# Nanobody mutations at the termini of a fungal ACB domain

A phenylalanine one residue from the C-terminus was the most distinctive feature of the binding site on the target, an ACB domain-containing protein from Basidiomycota. It lay on a helix rich in glutamate and lysine, with the N-terminal segment alongside. The binder was a 116-residue nanobody (VHH).

Target sequence: MRYTSAQFDKAVATVGQLPKDGPVKPSQPDQLVFYGLYKQATVGDVNTSRPGMMDFVGKAKWDAWKNNEGLSSDDAKSKYVEAFLDILAKNDNEEGAKYKAEIEFA

Starting nanobody: QLQLVESGGGLVQAGGSLRLSCTASGSMYTAGWFRQGPGKEREFVAVILPDGVTTYYVDSVKGRFTISRDNAKNTLYLQMNSLKSEDTAVYYCAAIKSKSYPRGYWGKGTRVTVSS

In silico complex, binder last:
Amino acid sequence: MRYTSAQFDKAVATVGQLPKDGPVKPSQPDQLVFYGLYKQATVGDVNTSRPGMMDFVGKAKWDAWKNNEGLSSDDAKSKYVEAFLDILAKNDNEEGAKYKAEIEFA
Amino acid sequence: QLQLVESGGGLVQAGGSLRLSCTASGSMYTAGWFRQGPGKEREFVAVILPDGVTTYYVDSVKGRFTISRDNAKNTLYLQMNSLKSEDTAVYYCAAIKSKSYPRGYWGKGTRVTVSS
């Protein structure tokens, strides 16, 4: 386990509070990765049926969650933090460096 | 285990300067300064990487504050110039000991009061 629950909690809060007009802009695929790892970390393996035919958003979210099946809560938390920090590392900006420091020091 | 001890806080008039120091009980990887103003959440101020040159600052202190480190002395510094009343806060030193297992260590803080 590379990251702690406190670091995970800080990363989750940060992702959920990102300014829409700020320099850190996770893509829609990034947001699905965060959702899937969050569900695996907090609930565990997918425990619902895949949503029905016309629920495209629901299917994407379910698939993102299912993709992490078998990961422990601690491993899912660490992968969540890693995924967000990887996004921050691709951009050399002060806001991203702030988030990285806040998460690493949590 | 890493122990961090801040010093250099005090009372200063607006426009003045202070230099904060943080002595660590061992080597630091990434190190930085945070602050907590009255009734506010703790906020990021500055961070410096192990190379001693790569730095990042919150916008509100950019150009006025300079973070630096002396790795041989396990010491982190914050030079604060052109101080404003909004810089009043308890300033905390923070560091992680390794890249592989980043665990945050924190000092107890040093109080800075900027009078108008």

All structures and binding outcomes came from computed predictions, not measurements. Residues were numbered sequentially along each chain, without an antibody numbering scheme.

In the starting model, binder F34, A94, I96 and W106 surrounded that phenylalanine, target F105. Binder F44 lay against target K98 and A101, while binder Y56, Y57 and K62 gathered around target E94. Binder P102 and R103, in the third antigen-binding loop (CDR3), met the target's N-terminal segment. Each variant carried one mutation of the parent sequence, meaning the best design at that point.

## 1. Y56Q

Binder Y56, at the end of CDR2, hydrogen-bonded to target D92 and rested against target E94 and A97. With Y56Q, the binder was predicted to bind far less tightly, and tyrosine was retained. The variant could not be placed reliably on the target. Glutamine can form hydrogen bonds, but probably could not replace the packing of a flat, rigid ring.

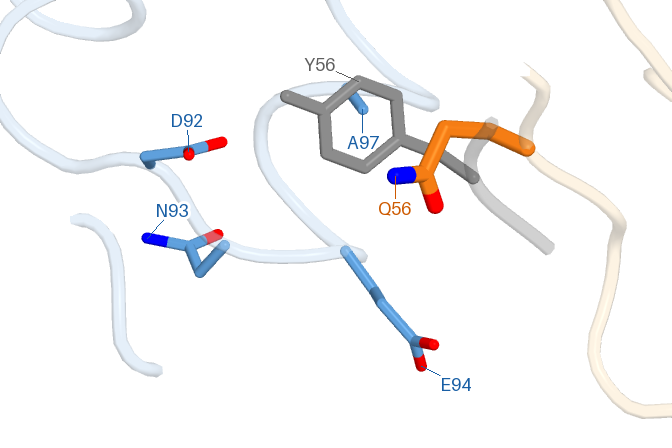
Y56Q, with the old side chain in gray, the new one in orange and target D92, N93, E94 and A97 in blue. Each close-up shows one of several predicted models, with close polar atoms joined by dashes; the text follows the consensus of the predictions, so the two can differ.

## 2. Y56E

Y56E put an acid in place of the same tyrosine, beside target D92, E94 and A97. This mutation greatly weakened the predicted interaction and was discarded. No dependable binding geometry emerged. Besides removing the ring, it would have brought a negative charge near two acidic target residues, a likely source of repulsion.

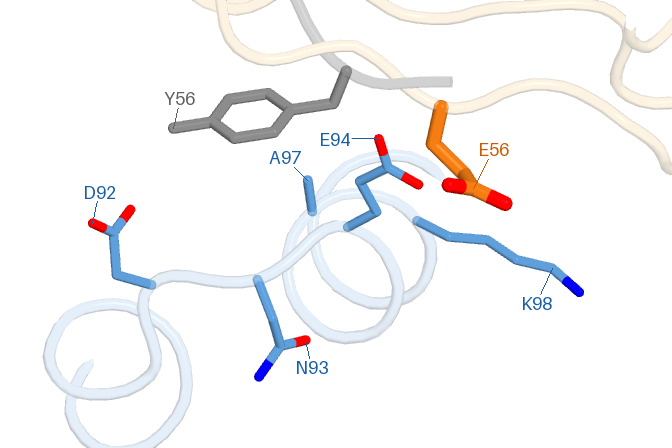
Y56E beside target D92, N93, E94, A97 and K98.

## 3. T30R

Binder T30, in CDR1, only grazed target F105 before it was changed to arginine. The computed effect was a tighter hold on the target, and T30R entered the parent sequence. R30 lay along target K100 and formed a salt bridge with target E104. Its length and positive charge apparently let it engage an acid that threonine had not reached.

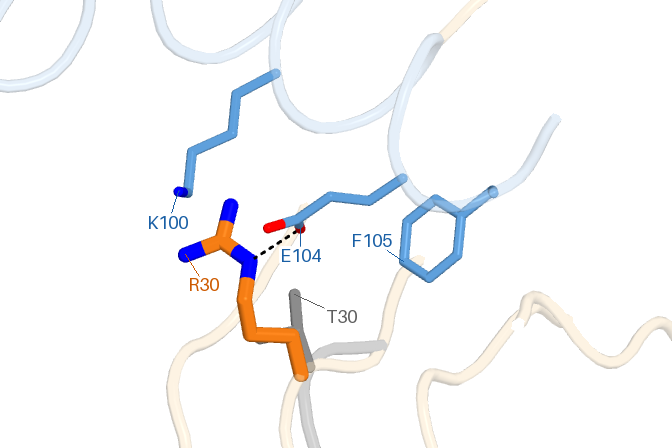
T30R with target K100, E104 and F105.

## 4. R103V

Binder R103 hydrogen-bonded to the backbone of target M1 and R2 and leaned on target T4. Relative to the parent sequence, R103V made the predicted interaction much weaker, and it was dropped. Valine only brushed target Q7 and E104, although binder F44 gained contact with target E102. The probable cost was the loss of hydrogen bonds that a short, nonpolar side chain cannot make.

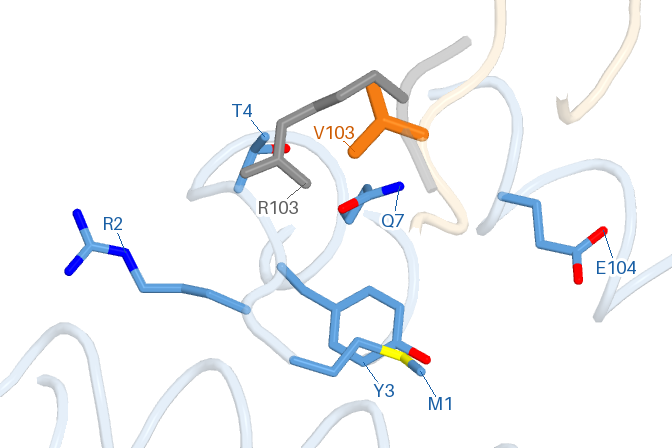
R103V with target M1, R2, Y3, T4, Q7 and E104.

## 5. Y56M

Y56M exchanged the binder tyrosine that hydrogen-bonded to target D92 and lay against target D92, E94 and A97. The variant was predicted to be a far poorer binder than the parent sequence and was set aside. Its position on the target was uncertain. Hydrophobic bulk alone seemed insufficient here, since flexible methionine offers neither a ring nor a hydrogen-bond donor.

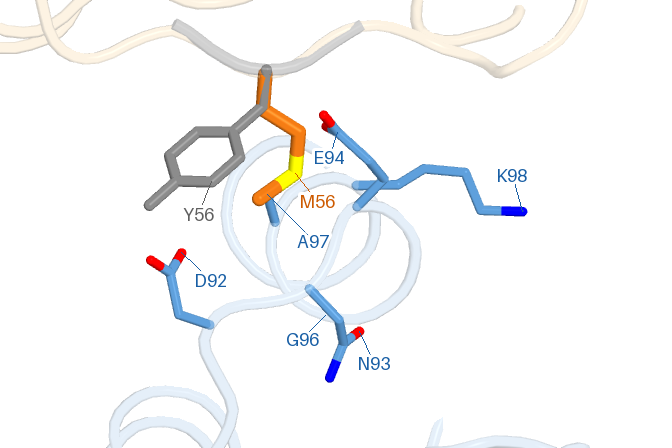
Y56M laid onto the earlier design's pose, with target D92, N93, E94, G96, A97 and K98.

## 6. P102D

Binder P102 sat against target R2 and Y3 and made a backbone hydrogen bond with target Q7. When P102D was modeled, the complex was destabilized, so proline stayed. Aspartate kept only a marginal contact with target Q7, and binder R103 lost its packing against target T4. Proline's rigid ring may have held this stretch of CDR3 in a shape that suited both positions.

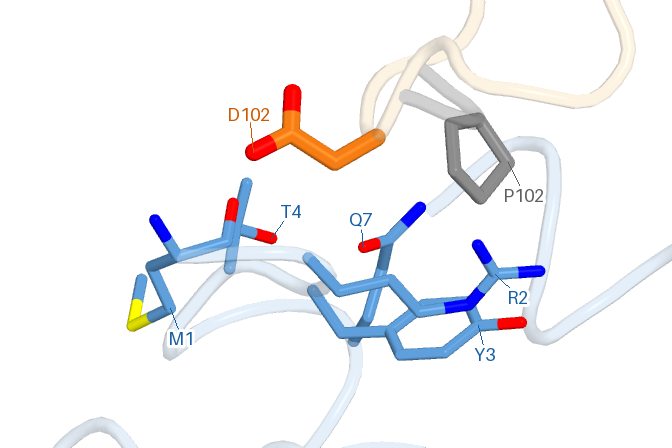
P102D beside target M1, R2, Y3, T4 and Q7.

## 7. I96W

Binder I96, near the base of CDR3, nestled against target E104 and F105. With I96W, the binder appeared in the prediction to bind far less tightly, and the mutation was rejected. No reliable arrangement of the complex was found. Tryptophan is also hydrophobic, but it was probably too large for the space beside target F105.

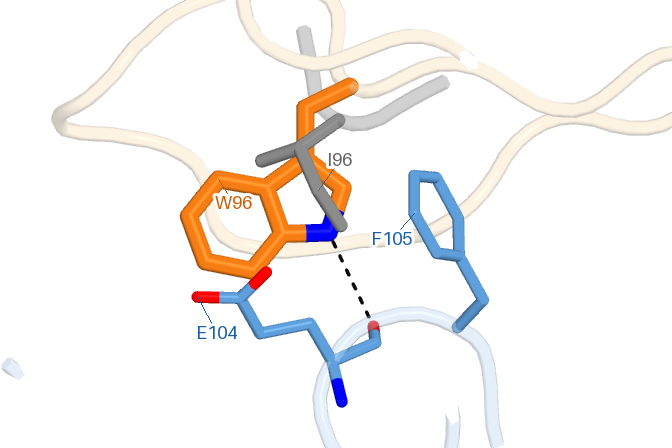
I96W next to target E104 and F105.

## 8. Y101F

Y101F removed the hydroxyl from a CDR3 tyrosine that made only glancing contact with target M1 and R2. The mutation weakened the modeled interaction and was not kept. Phenylalanine touched the same residues just as lightly, while binder R103 lost contact with target T4. A small shift of the loop was possible, but the contacts at position 101 did not explain the result.

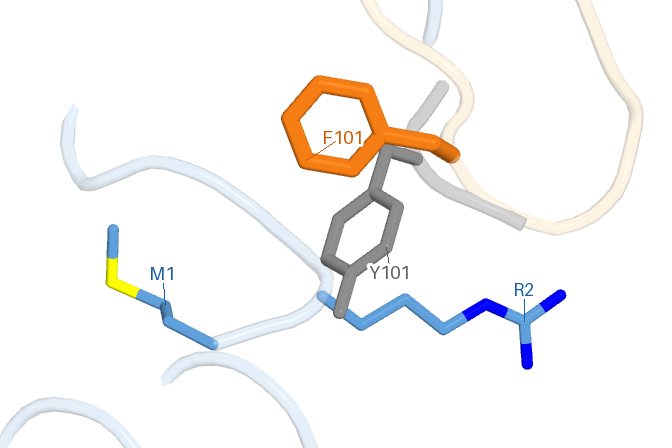
Y101F near target M1 and R2.

## 9. R30E

R30E reversed the charge of the binder arginine that lay along target K100 and paired with target E104. The predicted effect was a looser hold, and arginine remained. E30 formed a salt bridge with target K100 but sat close to the like charge of target E104. That repulsion plausibly offset the new pairing, leaving a less favorable arrangement than the one arginine provided.

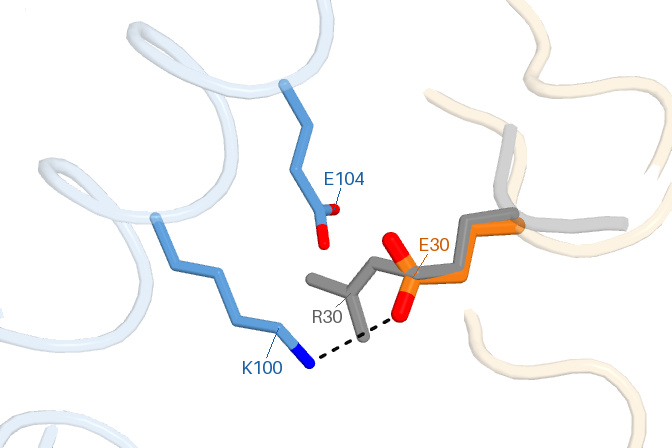
R30E with target K100 and E104.

## 10. I96P

I96P replaced the binder isoleucine that contacted target E104 and F105. Compared with the parent sequence, the computed interaction became much weaker, and the variant was discarded. The prediction gave no trustworthy placement. Proline has less reach and restricts the backbone, so it may have spoiled both the fit against target F105 and the base of CDR3.

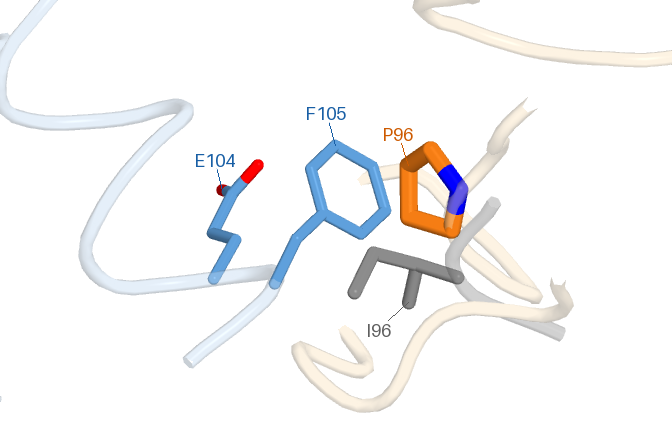
I96P beside target E104 and F105.

## 11. G104L

Binder G104, late in CDR3, made only faint contact with target E104 and F105. G104L made the nanobody a far poorer predicted binder than the parent sequence, so glycine was kept. The complex could not be modeled with confidence. There may have been no room for leucine, or the loop may have needed a backbone conformation that favors glycine.

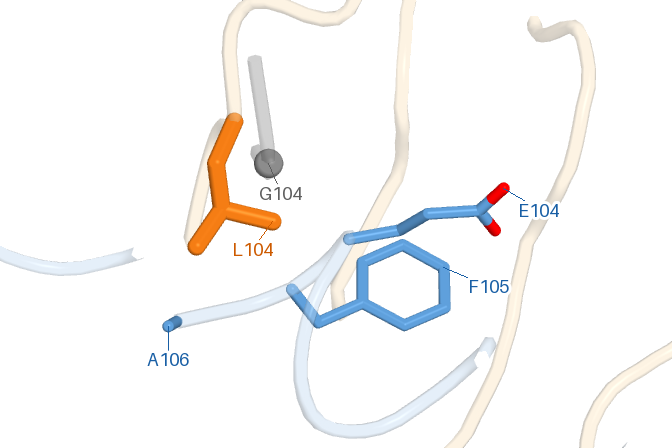
G104L with target E104, F105 and A106.

## 12. R103F

Binder R103, which hydrogen-bonded to the backbone of target M1 and R2 and contacted target T4, was replaced with phenylalanine. When R103F was modeled, the complex was strongly destabilized, and the parent sequence stood. The ring preserved contact with target T4 but made neither hydrogen bond. Together with R103V, this suggested that the position depended on arginine's hydrogen-bond donors, for which packing was no substitute.

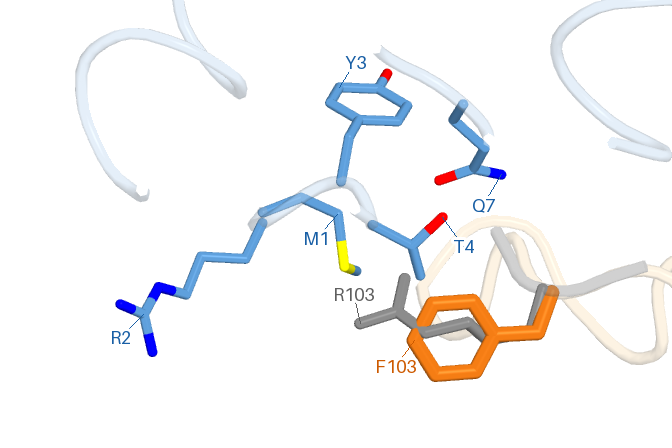
R103F with target M1, R2, Y3, T4 and Q7.

## 13. K99E

Binder K99, in CDR3, scarcely reached target R2. With K99E, the binder was predicted to bind far more tightly, and the mutation joined T30R in the parent sequence. E99 formed a salt bridge with target K100 and a backbone hydrogen bond with target R2, despite lying near the like charge of target E104.

Its neighbors also gained contacts: binder S100 made a backbone hydrogen bond with target R2, and binder Y101 settled against target M1 and R2. Attraction to target K100 may have drawn the loop into a closer fit with the N-terminal segment.

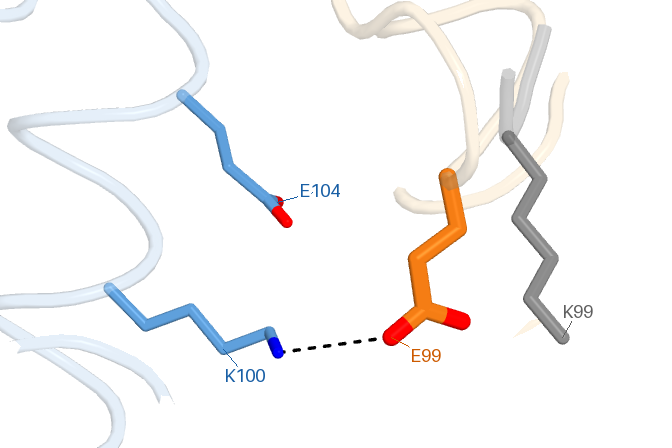
K99E with target K100 and E104.

## 14. Y29F

Y29F removed the hydroxyl from a CDR1 tyrosine that had no consistent contact with the target. It left the predicted interaction essentially unchanged and was not carried forward. F29 likewise stayed clear of the target, which suggested that the hydroxyl contributed little to the interface.

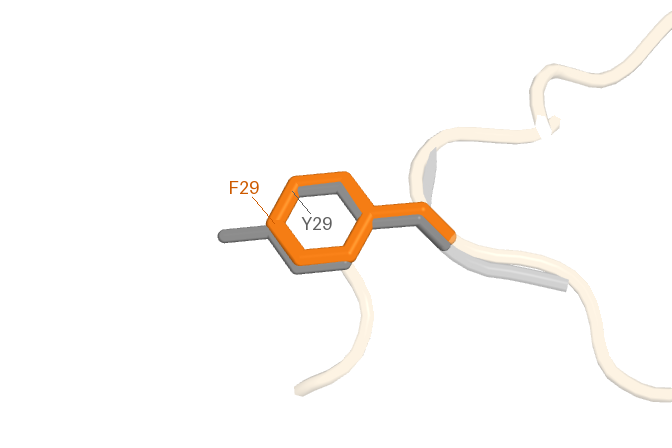
Y29F, with no target residue close enough to be drawn.

## 15. L49E

Binder L49, in CDR2, had no persistent target contact before it was changed to glutamate. The modeled effect was a tighter hold, and L49E was added to the parent sequence. E49 made no lasting contact either, but binder V47 took over from binder F34 in touching target A101. The benefit may have come from a subtle repositioning, as direct contacts did not account for it.

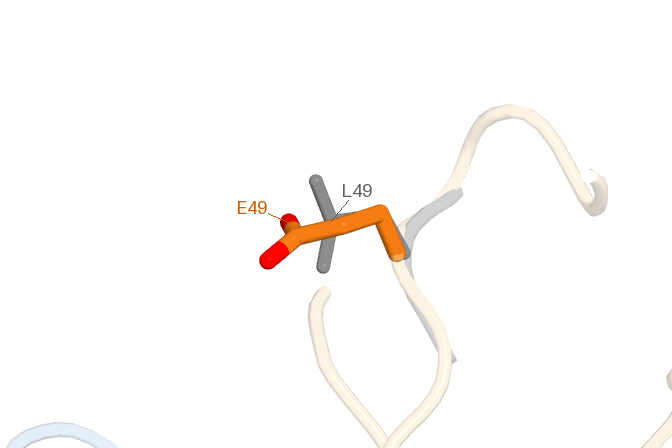
L49E, with no target residue near enough to be shown.

## 16. S100F

Binder S100 made a backbone hydrogen bond with target R2. Relative to the parent sequence, S100F made the predicted interaction neither appreciably stronger nor weaker, and serine stayed. F100 kept the same bond. A contact made through the main chain presumably depended little on the side chain, even a much larger one.

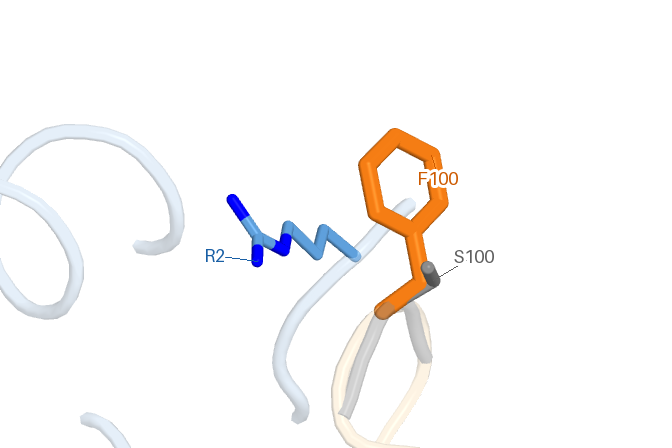
S100F next to target R2.

## 17. R30D

Binder R30 formed a salt bridge with target E104 and lay against target K100, near that lysine's positive charge. R30D yielded a far poorer predicted binder than the parent sequence and was rejected. No well-defined binding mode remained. Aspartate probably repelled target E104 while being too short to pair with target K100 as glutamate had. Binder E99 now also engaged that lysine, so the two acids were not compared in the same background.

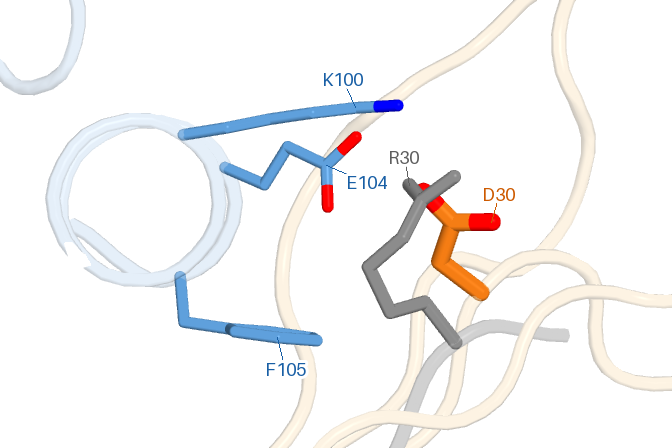
R30D with target K100, E104 and F105.

## 18. Y56H

Binder Y56 still hydrogen-bonded to target D92 and rested on target D92, E94 and A97. When Y56H was modeled, the complex was about as stable as before, and the parent sequence kept tyrosine. Histidine hydrogen-bonded to target D92 and E94 and lay against target E94 and A97. The contrast with glutamine, glutamate and methionine, although those were tested in earlier parent sequences, pointed to a need for an aromatic ring able to hydrogen-bond.

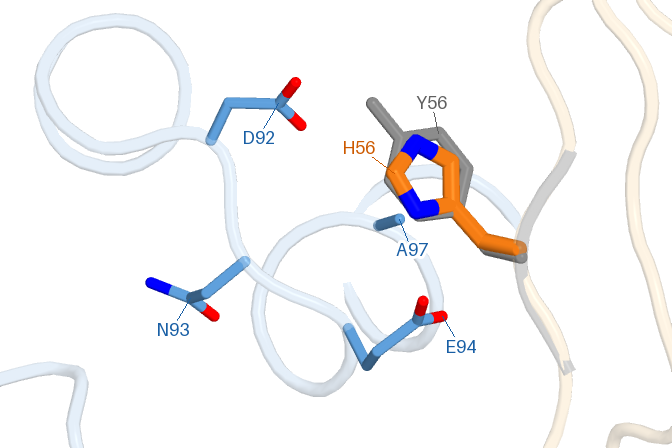
Y56H beside target D92, N93, E94 and A97.

## 19. P102R

In this parent sequence, binder P102 contacted target Y3 and E104 and made a backbone hydrogen bond with target Q7. With P102R, the binder was expected to bind far less tightly, and proline was retained. Arginine kept the hydrogen bond and lay against target R2 and Y3. However, binder S100 lost its bond to target R2, and binder Y101 lost its packing against target M1 and R2. As with P102D, the disturbance spread to neighbors, consistent with proline shaping the loop.

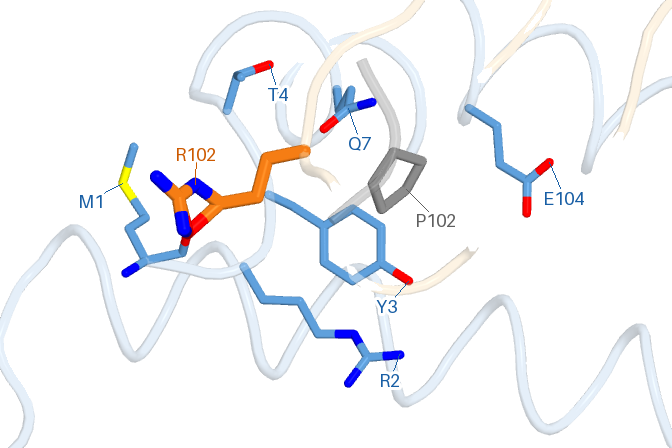
P102R with target M1, R2, Y3, T4, Q7 and E104.

## The final design

The best design combined T30R, L49E and K99E. It was predicted to bind far more tightly than the starting nanobody, and its interface was modeled with confidence.

Final sequence: QLQLVESGGGLVQAGGSLRLSCTASGSMYRAGWFRQGPGKEREFVAVIEPDGVTTYYVDSVKGRFTISRDNAKNTLYLQMNSLKSEDTAVYYCAAIKSESYPRGYWGKGTRVTVSS

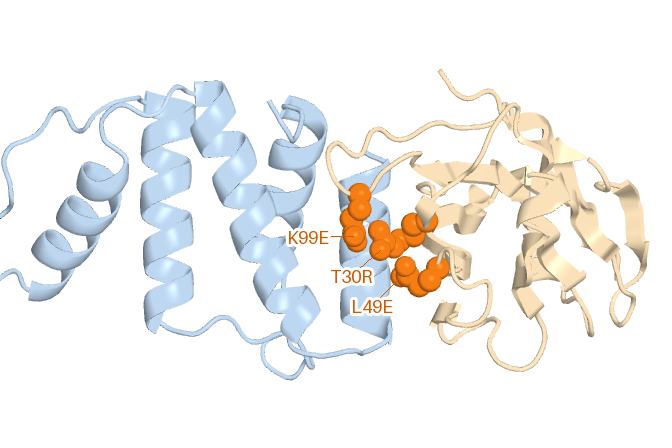
The whole final complex, with the target in pale blue, the binder in pale orange and the side chains that differ from the start as orange spheres.

## What the predictions favored

The favored interface enclosed target F105 with binder F34, A94, I96 and W106, and followed the target helix through binder F44, V47, Y56, Y57 and K62. Of these, only positions 56 and 96 were varied. Position 56 suited a hydrogen-bonding ring, tyrosine or histidine, while position 96 preferred isoleucine to tryptophan or proline.

At the target's charged pair, the predictions favored a partner for each member: binder R30 for target E104 and binder E99 for target K100. Along the target's N-terminal segment, they favored binder Y101, a rigid P102 and an R103 donating hydrogen bonds to the target backbone. Glutamate at binder position 49 seemed to help indirectly, and positions 29 and 100 tolerated phenylalanine.

The predictions argued against acids at binder position 30, side chains without a ring at 56, replacing proline at 102 and nonpolar residues at 103. Light contact did not mean that a position was free to change, since removing the hydroxyl of binder Y101 and replacing binder G104 with leucine both lowered predicted binding.